Mutating a nanobody against a Trm112 family protein

The target is a Trm112 family protein from Cytophagales, possibly a single domain of it: MKASLMNKLCCPFDKHDLDLKVFVKNEAGDILEGLLTCVKCKRYFPIIYGIPVMTPDEYREKALEQPIVRRWLPDHRSEGFLLND

The starting nanobody, numbered sequentially along its chain: QVQLQESGGGLVQAGGSLRLSCAASEHSSSLVTLGWFRQAPGKEREFVAAINRIIDTTYYADSVKGRFTISRDNAKRTQYLQMSSLKPEDTAVYYCAAEDYLYRVDRPENYDYWGQGTQVTVSS

The predicted pose of the binder on its target:
Amino acid sequence: MKASLMNKLCCPFDKHDLDLKVFVKNEAGDILEGLLTCVKCKRYFPIIYGIPVMTPDEYREKALEQPIVRRWLPDHRSEGFLLND
Amino acid sequence: QVQLQESGGGLVQAGGSLRLSCAASEHSSSLVTLGWFRQAPGKEREFVAAINRIIDTTYYADSVKGRFTISRDNAKRTQYLQMSSLKPEDTAVYYCAAEDYLYRVDRPENYDYWGQGTQVTVSS
């Protein structure tokens, strides 16, 4: 996902702004893994394999997403992974 | 299996303070969201506060914002709800809750793990 795409994204439910946390990017600065959060309704939209998953909670693929989401937990960041900045 | 145990409930006068604790079992390392809910007699269970561990962000219901503080001690696998400026309207059973995924934090149906609840009573 190009960082410039953030200018075009909003929450698909209430059209409010999304906050972005980046976990993985490539050398070109493309966002491969991250988390979008709606500032109003508090819904989450993960970015996985460079694609923002902009779906309702009930249609999210927990079994596919959960192994990736676990890598974002602070315990993995304390093991020397440079997932931010 | 994740197990949650609340403690610290009790009787307190209006304007007082109380700290609730929620201890999680050692199987809690995969938990993403930690939350507090409450239920007064004859009312629906309502959202109070939550922490998302991935983005290190706290959330509060409007009714408690500025009075309650959620925090966590990773080493002890324990989360806390510091309640201040308590009102009779805060009287309820308080429940600790947790989820190992990224659902919105303010819906009780999004939490798979629950404690048994601890009573908080605020006298006028």

All structures and effects here come from prediction, not measurement, and real binding may differ.

1. What happens if the binder's CDR3 takes Y to N at position 103? Predicted affinity is essentially unchanged, and the starting design remains the current lead. Y103 rests against target D57, whereas the smaller asparagine only brushes target Y44. The salt bridge from binder E99 to target K62 and the backbone hydrogen bond from binder R104 to target D57 also disappear, apparently at little net cost.

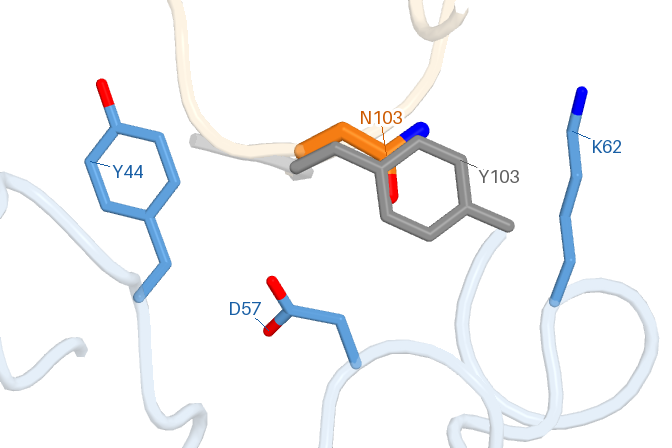
Y to N at position 103 near target Y44, D57 and K62, with the old side chain gray, the new one orange and target residues blue. Each close-up shows one of several predicted models, with close polar atoms joined by dashes; some don't hold up in repeat predictions, and the text doesn't count them.

2. How does I to M at position 54, in CDR2, compare? It is expected to reduce affinity and is dropped. The isoleucine nestles against target F23, W72 and L73, and its backbone hydrogen-bonds to target R77. With methionine, the binder cannot be placed reliably. A longer, more flexible chain may suit this hydrophobic patch less well than a compact, branched one.

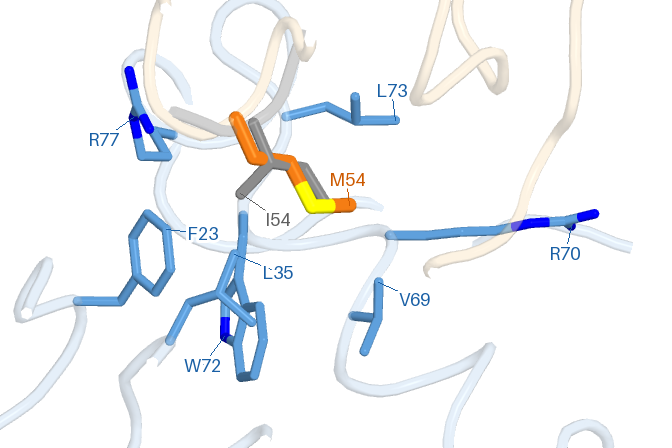
I to M at position 54, with target F23, W72, L73 and R77.

3. What about S to Y at position 29, in CDR1, together with N to W at position 52, in CDR2? The pair is predicted to destabilize the complex severely and is discarded. Binder S29 only skims target L73 and D75, while N52 hydrogen-bonds to target Y44. Either large ring could crowd the interface, but the variant's placement is too uncertain to say which matters.

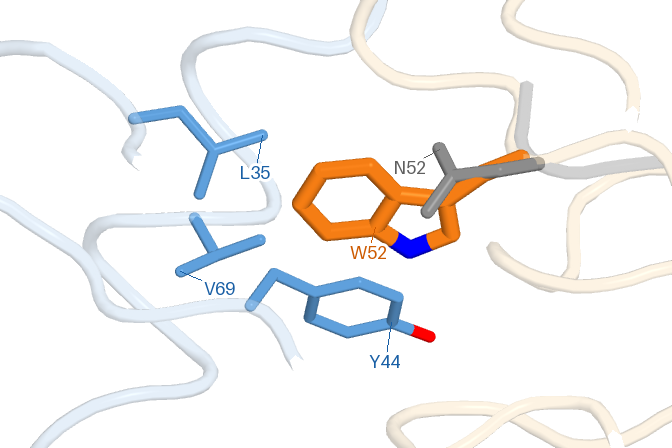
N to W at position 52, with target L35, Y44 and V69.

4. Does Y to F at position 103 make a difference? Affinity is expected to stay about the same, so the current lead stands. Phenylalanine lies against target D57 just as tyrosine does, which suggests that the hydroxyl contributes little.

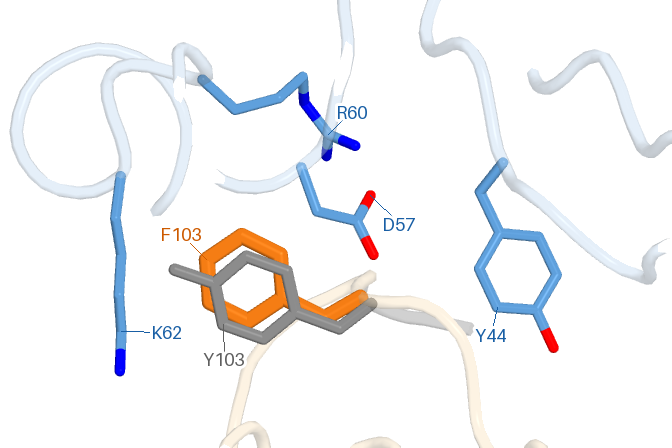
Y to F at position 103, with target Y44, D57, R60 and K62.

5. And S to L at position 29? The predicted stability of the complex hardly moves, and serine stays. Like serine, leucine only grazes target L73 and D75, now along with H76. A hydrophobic side chain probably gains little when it remains so exposed.

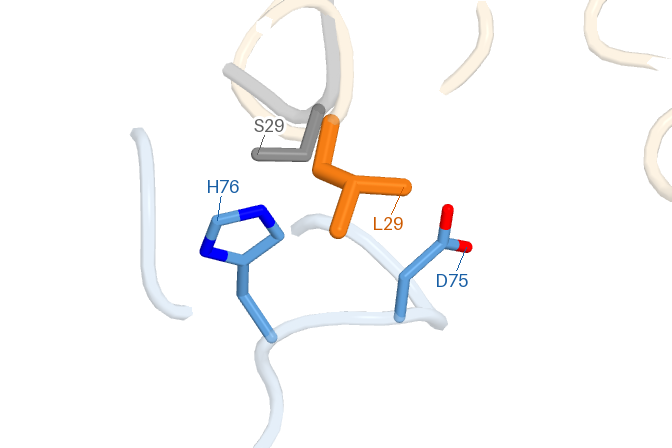
S to L at position 29, with target D75 and H76.

6. What follows from I to F at position 54 combined with Y to F at position 103? Together they are expected to reduce affinity sharply, and neither is kept. No dependable binding arrangement emerges to compare with the old contacts. Since F103 alone is neutral in round 4, suspicion falls on F54, whose rigid ring may not fit where isoleucine meets target F23, W72 and L73.

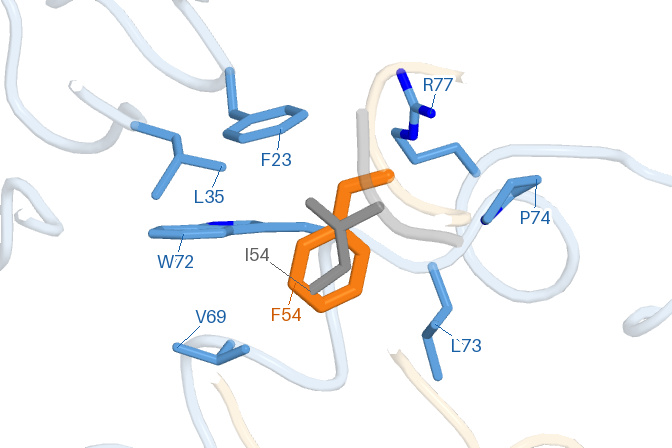
I to F at position 54, with target F23, W72 and L73.

7. Suppose we make I to E at position 54 and, in CDR3, Y to K at position 101? The complex is predicted to be strongly destabilized, with no trustworthy placement, and the pair is rejected. Glutamate brings charge to a hydrophobic patch. Binder Y101 lies along target R60, K62, E65 and Q66 and hydrogen-bonds to E65, so lysine there might be repelled by R60 and K62. This round cannot separate the two effects.

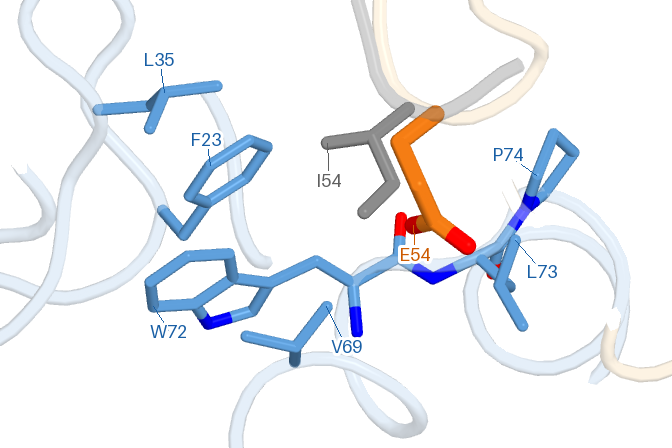
I to E at position 54, with the variant overlaid on the earlier design's pose near target F23, W72 and L73.

8. How does I to Y at position 54 fare on its own? It is expected to reduce affinity greatly and is set aside. Where isoleucine fits against target F23, W72 and L73, tyrosine leaves the binder's position unresolved. Alongside the methionine and phenylalanine results, this suggests a site sensitive to size and shape.

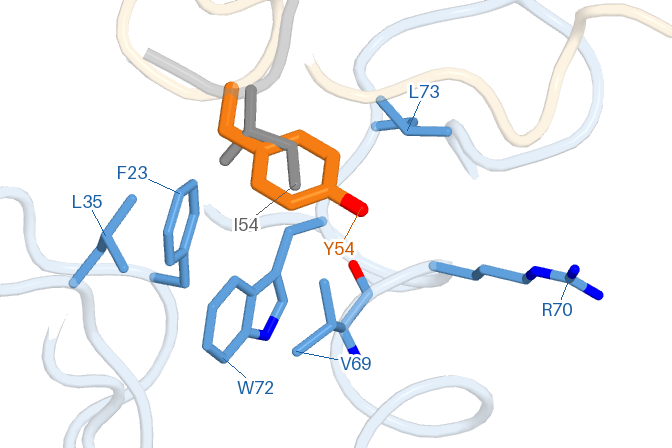
I to Y at position 54, with target F23, V69, W72 and L73.

9. What does D to L at position 100, in CDR3, do? It leaves predicted affinity about level and is not adopted. Leucine keeps the backbone hydrogen bond to target Q66 but loses aspartate's side-chain bond to Q66 and its salt bridge with target K62. Binder E99 also lets go of K62. New contacts, from binder S29 to target D75 and binder S30 to target R70, may compensate.

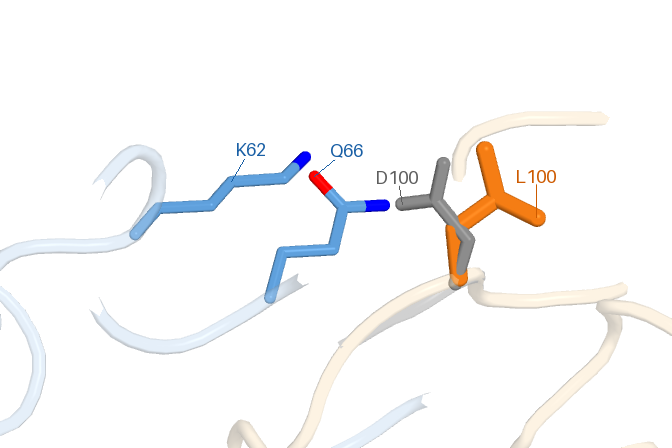
D to L at position 100, with target K62 and Q66.

10. What if CDR3 takes both L to Y at position 102 and N to H at position 110? The combination is predicted to destabilize the complex and is dropped. Binder L102 sits among target L35, Y44, V69 and W72, with a backbone hydrogen bond to target R60. Tyrosine reaches target P46 and hydrogen-bonds to E65, but gives up W72 and the R60 bond. Position 110 stays at the fringe of target D57, so poorer fit at 102 is the likelier cause, though it is not tested alone.

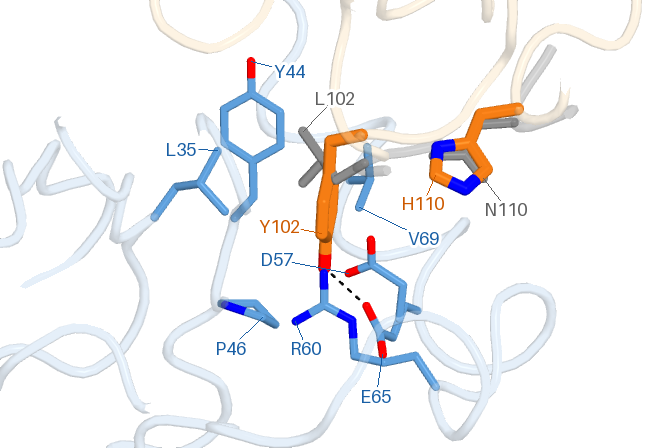
L to Y at position 102 and N to H at position 110, with target L35, Y44, D57 and E65.

11. What is the effect of Y to F at position 59, in CDR2? This mutation is expected to enhance affinity, and the variant becomes the current lead. Tyrosine touches target K42 and hydrogen-bonds to target Y44; phenylalanine settles against target T37, V39, K42 and Y44. Binder T33 now hydrogen-bonds to Y44, and binder F47 meets K42. Removing the hydroxyl seems to let the ring pack more fully, outweighing the lost salt bridges from binder E99 and D112 to target K62.

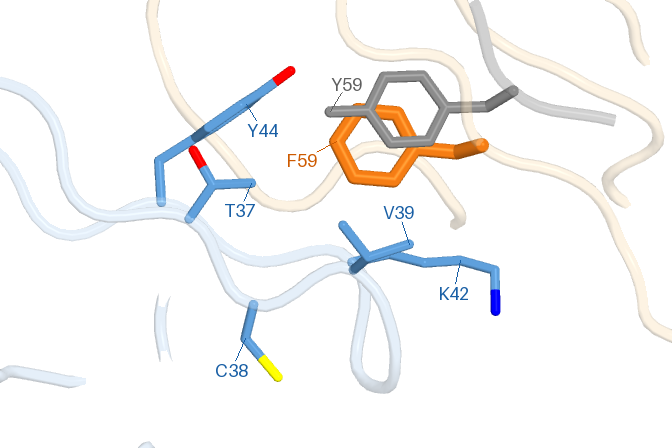
Y to F at position 59, with target T37, V39, K42 and Y44.

12. With F59 in place, what does I to E at position 54 do alone? It is predicted to destabilize the complex greatly, so isoleucine stays. Glutamate still lies against target F23 and W72, but trades L73 for P74 and loses the backbone hydrogen bond to target R77. Shielding a charge from water among nonpolar residues is probably costly, and may also account for much of round 7.

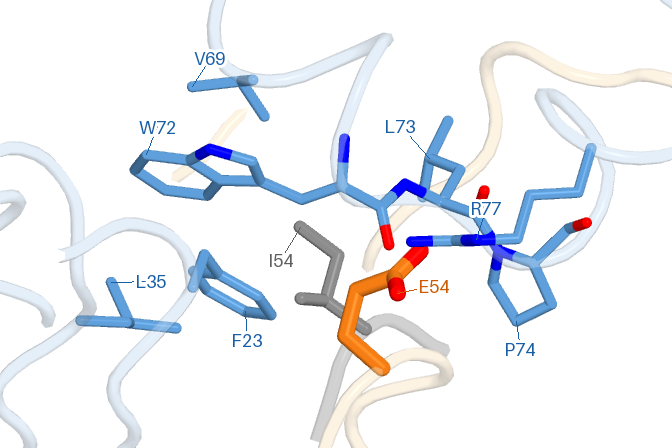
I to E at position 54, with target F23, W72, L73, P74 and R77.

13. Next door, how does I to V at position 55 compare? No real change in affinity is expected, and the current lead is retained. Valine preserves isoleucine's contacts with target K21 and L35, so the extra carbon appears dispensable here.

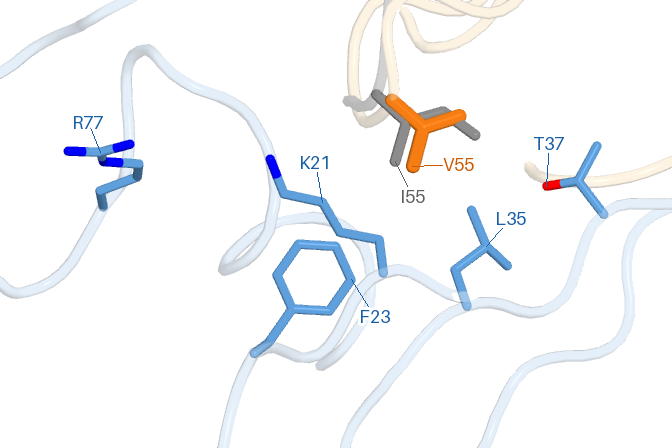
I to V at position 55, with target K21, F23 and L35.

14. What comes of Y to D at position 103 with R to Y at position 104? A large drop in affinity is expected, and both are discarded. Aspartate loses the contacts Y103 makes with target D57 and K62. Y104 hydrogen-bonds to target R43 and D57 and removes a positive charge near R43, but arginine's backbone bond to D57 goes. The gains of binder T33 and F47 from round 11 also vanish. Repulsion between binder D103 and target D57 may contribute, though neither mutation is isolated.

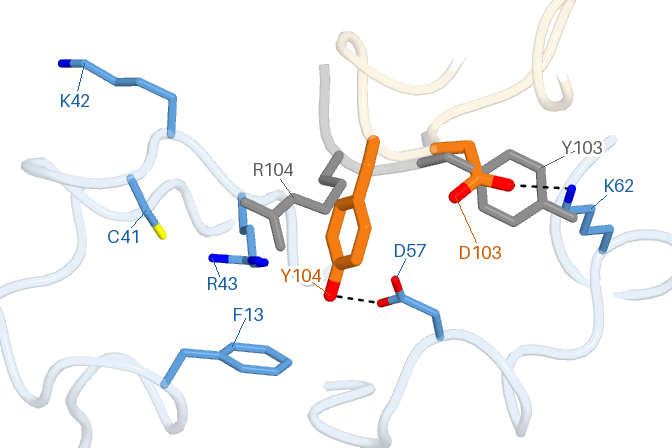
Y to D at position 103 and R to Y at position 104, with target R43, D57 and K62.

15. Does R to F at position 53, in CDR2, alter the picture? The complex is predicted to be about as stable as before, and arginine stays. In the current lead, R53 leans on target L73 and forms a salt bridge with target D75; phenylalanine only brushes L73 and P74. That bridge may be worth little, or a new contact between binder I55 and target T37 may offset its loss.

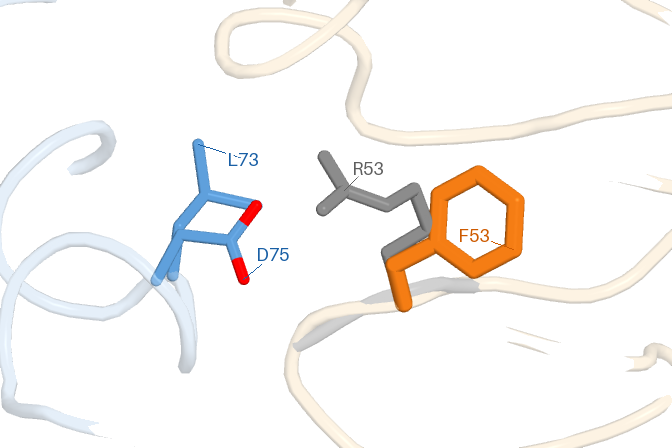
R to F at position 53, with target L73 and D75.

16. What about S to L at position 30, in CDR1? Leucine is predicted to stabilize the complex and joins F59 in the current lead. Serine scarcely reaches target R70 and L73, whereas leucine rests against target H76. The larger nonpolar side chain plausibly covers more surface, even though binder R53 slips off target L73.

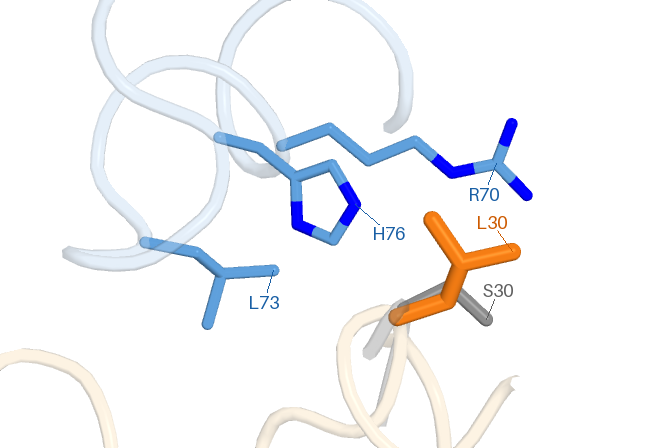
S to L at position 30, with target R70, L73 and H76.

17. How do N to Q at position 110 and D to Q at position 112 act together in CDR3? They are expected to reduce affinity substantially and are not kept. Before and after, these positions only skim target D57 and K62, respectively, so their own contacts do not explain the result. The loop may shift, since binder R104 loses its hold on target D57 and binder Y101 leaves target R60.

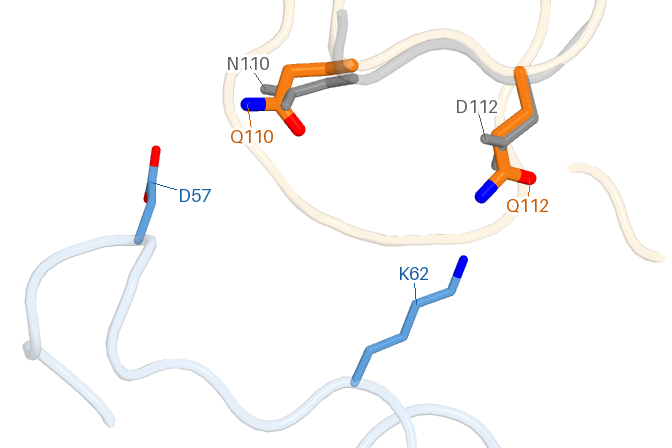
N to Q at position 110 and D to Q at position 112, with target D57 and K62.

18. What happens with I to V at position 55 plus Y to M at position 101? Destabilization of the complex is predicted, and the current lead stands. Valine loses a contact that I55 now makes with target F23. Methionine lies along target K62, E65 and Q66, but lacks tyrosine's contact with R60 and hydrogen bond to E65. Valine's neutrality in round 13 points toward position 101, though that test uses an earlier lead.

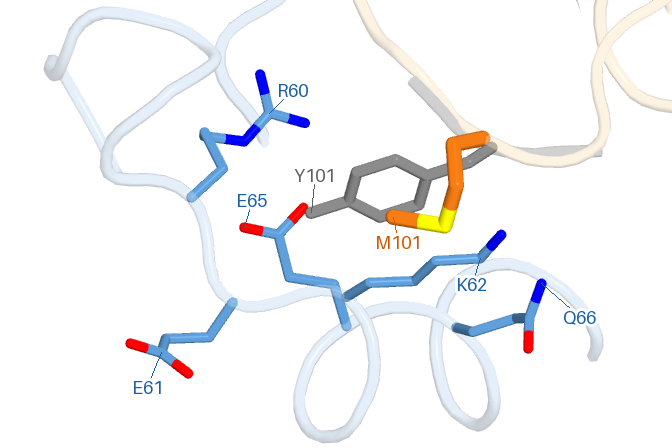
Y to M at position 101, with target R60, K62, E65 and Q66.

19. What results from Y to D at position 101 with D to Q at position 112? The pair is expected to enhance affinity and is carried forward. Aspartate gives up tyrosine's hydrogen bond to target E65 and sits near that like charge, but forms a salt bridge with target R60 and still touches K62. Q112 hydrogen-bonds to target K62, which D112 hardly reaches, and binder E99 regains its bridge to K62. Better pairing with these positive residues is a plausible explanation, but neither mutation earns sole credit, and Q112 also appears in the unfavorable pair of round 17.

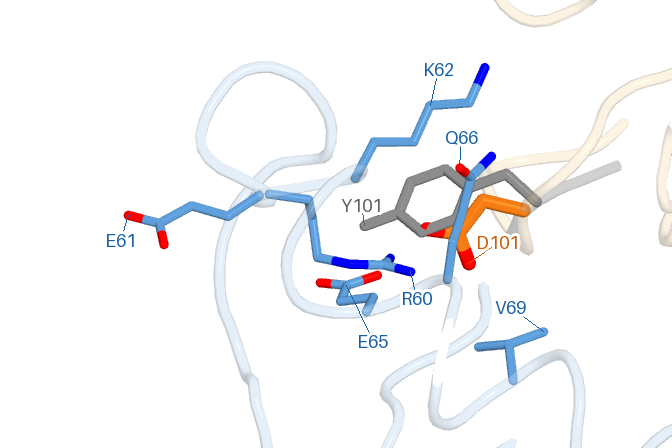
Y to D at position 101, with target R60, K62 and E65.

The best design overall carries S to L at position 30, Y to F at position 59, Y to D at position 101 and D to Q at position 112. Its interface is modelled with confidence, and it is expected to have much higher affinity than the start.

Its sequence is: QVQLQESGGGLVQAGGSLRLSCAASEHSSLLVTLGWFRQAPGKEREFVAAINRIIDTTFYADSVKGRFTISRDNAKRTQYLQMSSLKPEDTAVYYCAAEDDLYRVDRPENYQYWGQGTQVTVSS

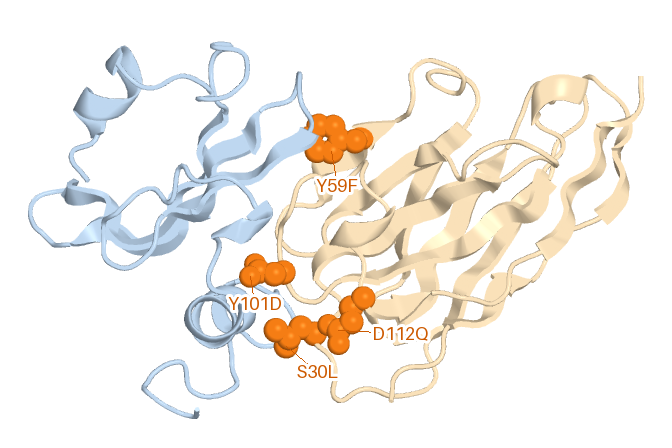
The whole final complex, with the target pale blue, the binder pale orange and the side chains that differ from the start as orange spheres.

So what does this target want? The predictions favor well-fitted hydrophobic side chains at the heart of the interface: isoleucine at binder position 54 against target F23 and W72, phenylalanine at 59 against target T37, V39, K42 and Y44, and probably leucine at 102 against target L35, Y44 and W72. Leucine is also favored at 30, where it ends up against target R70.

Around target R60 and K62, the predictions favor acidic and hydrogen-bonding partners, supplied by binder E99 and the pairing of D101 with Q112. Binder N52's hydrogen bond to target Y44 and binder R104's backbone bond to target D57 look worth preserving, though neither residue is mutated alone. Binder positions 29, 53, 55, 100 and 103 tolerate the single mutations tried, without predicted gain.

The clearest thing to avoid is a longer, aromatic or acidic side chain at 54. With less certainty, because they come in pairs, the predictions also disfavor large rings at 52 and 102, lysine or methionine at 101, aspartate at 103 with tyrosine at 104, and replacing N110.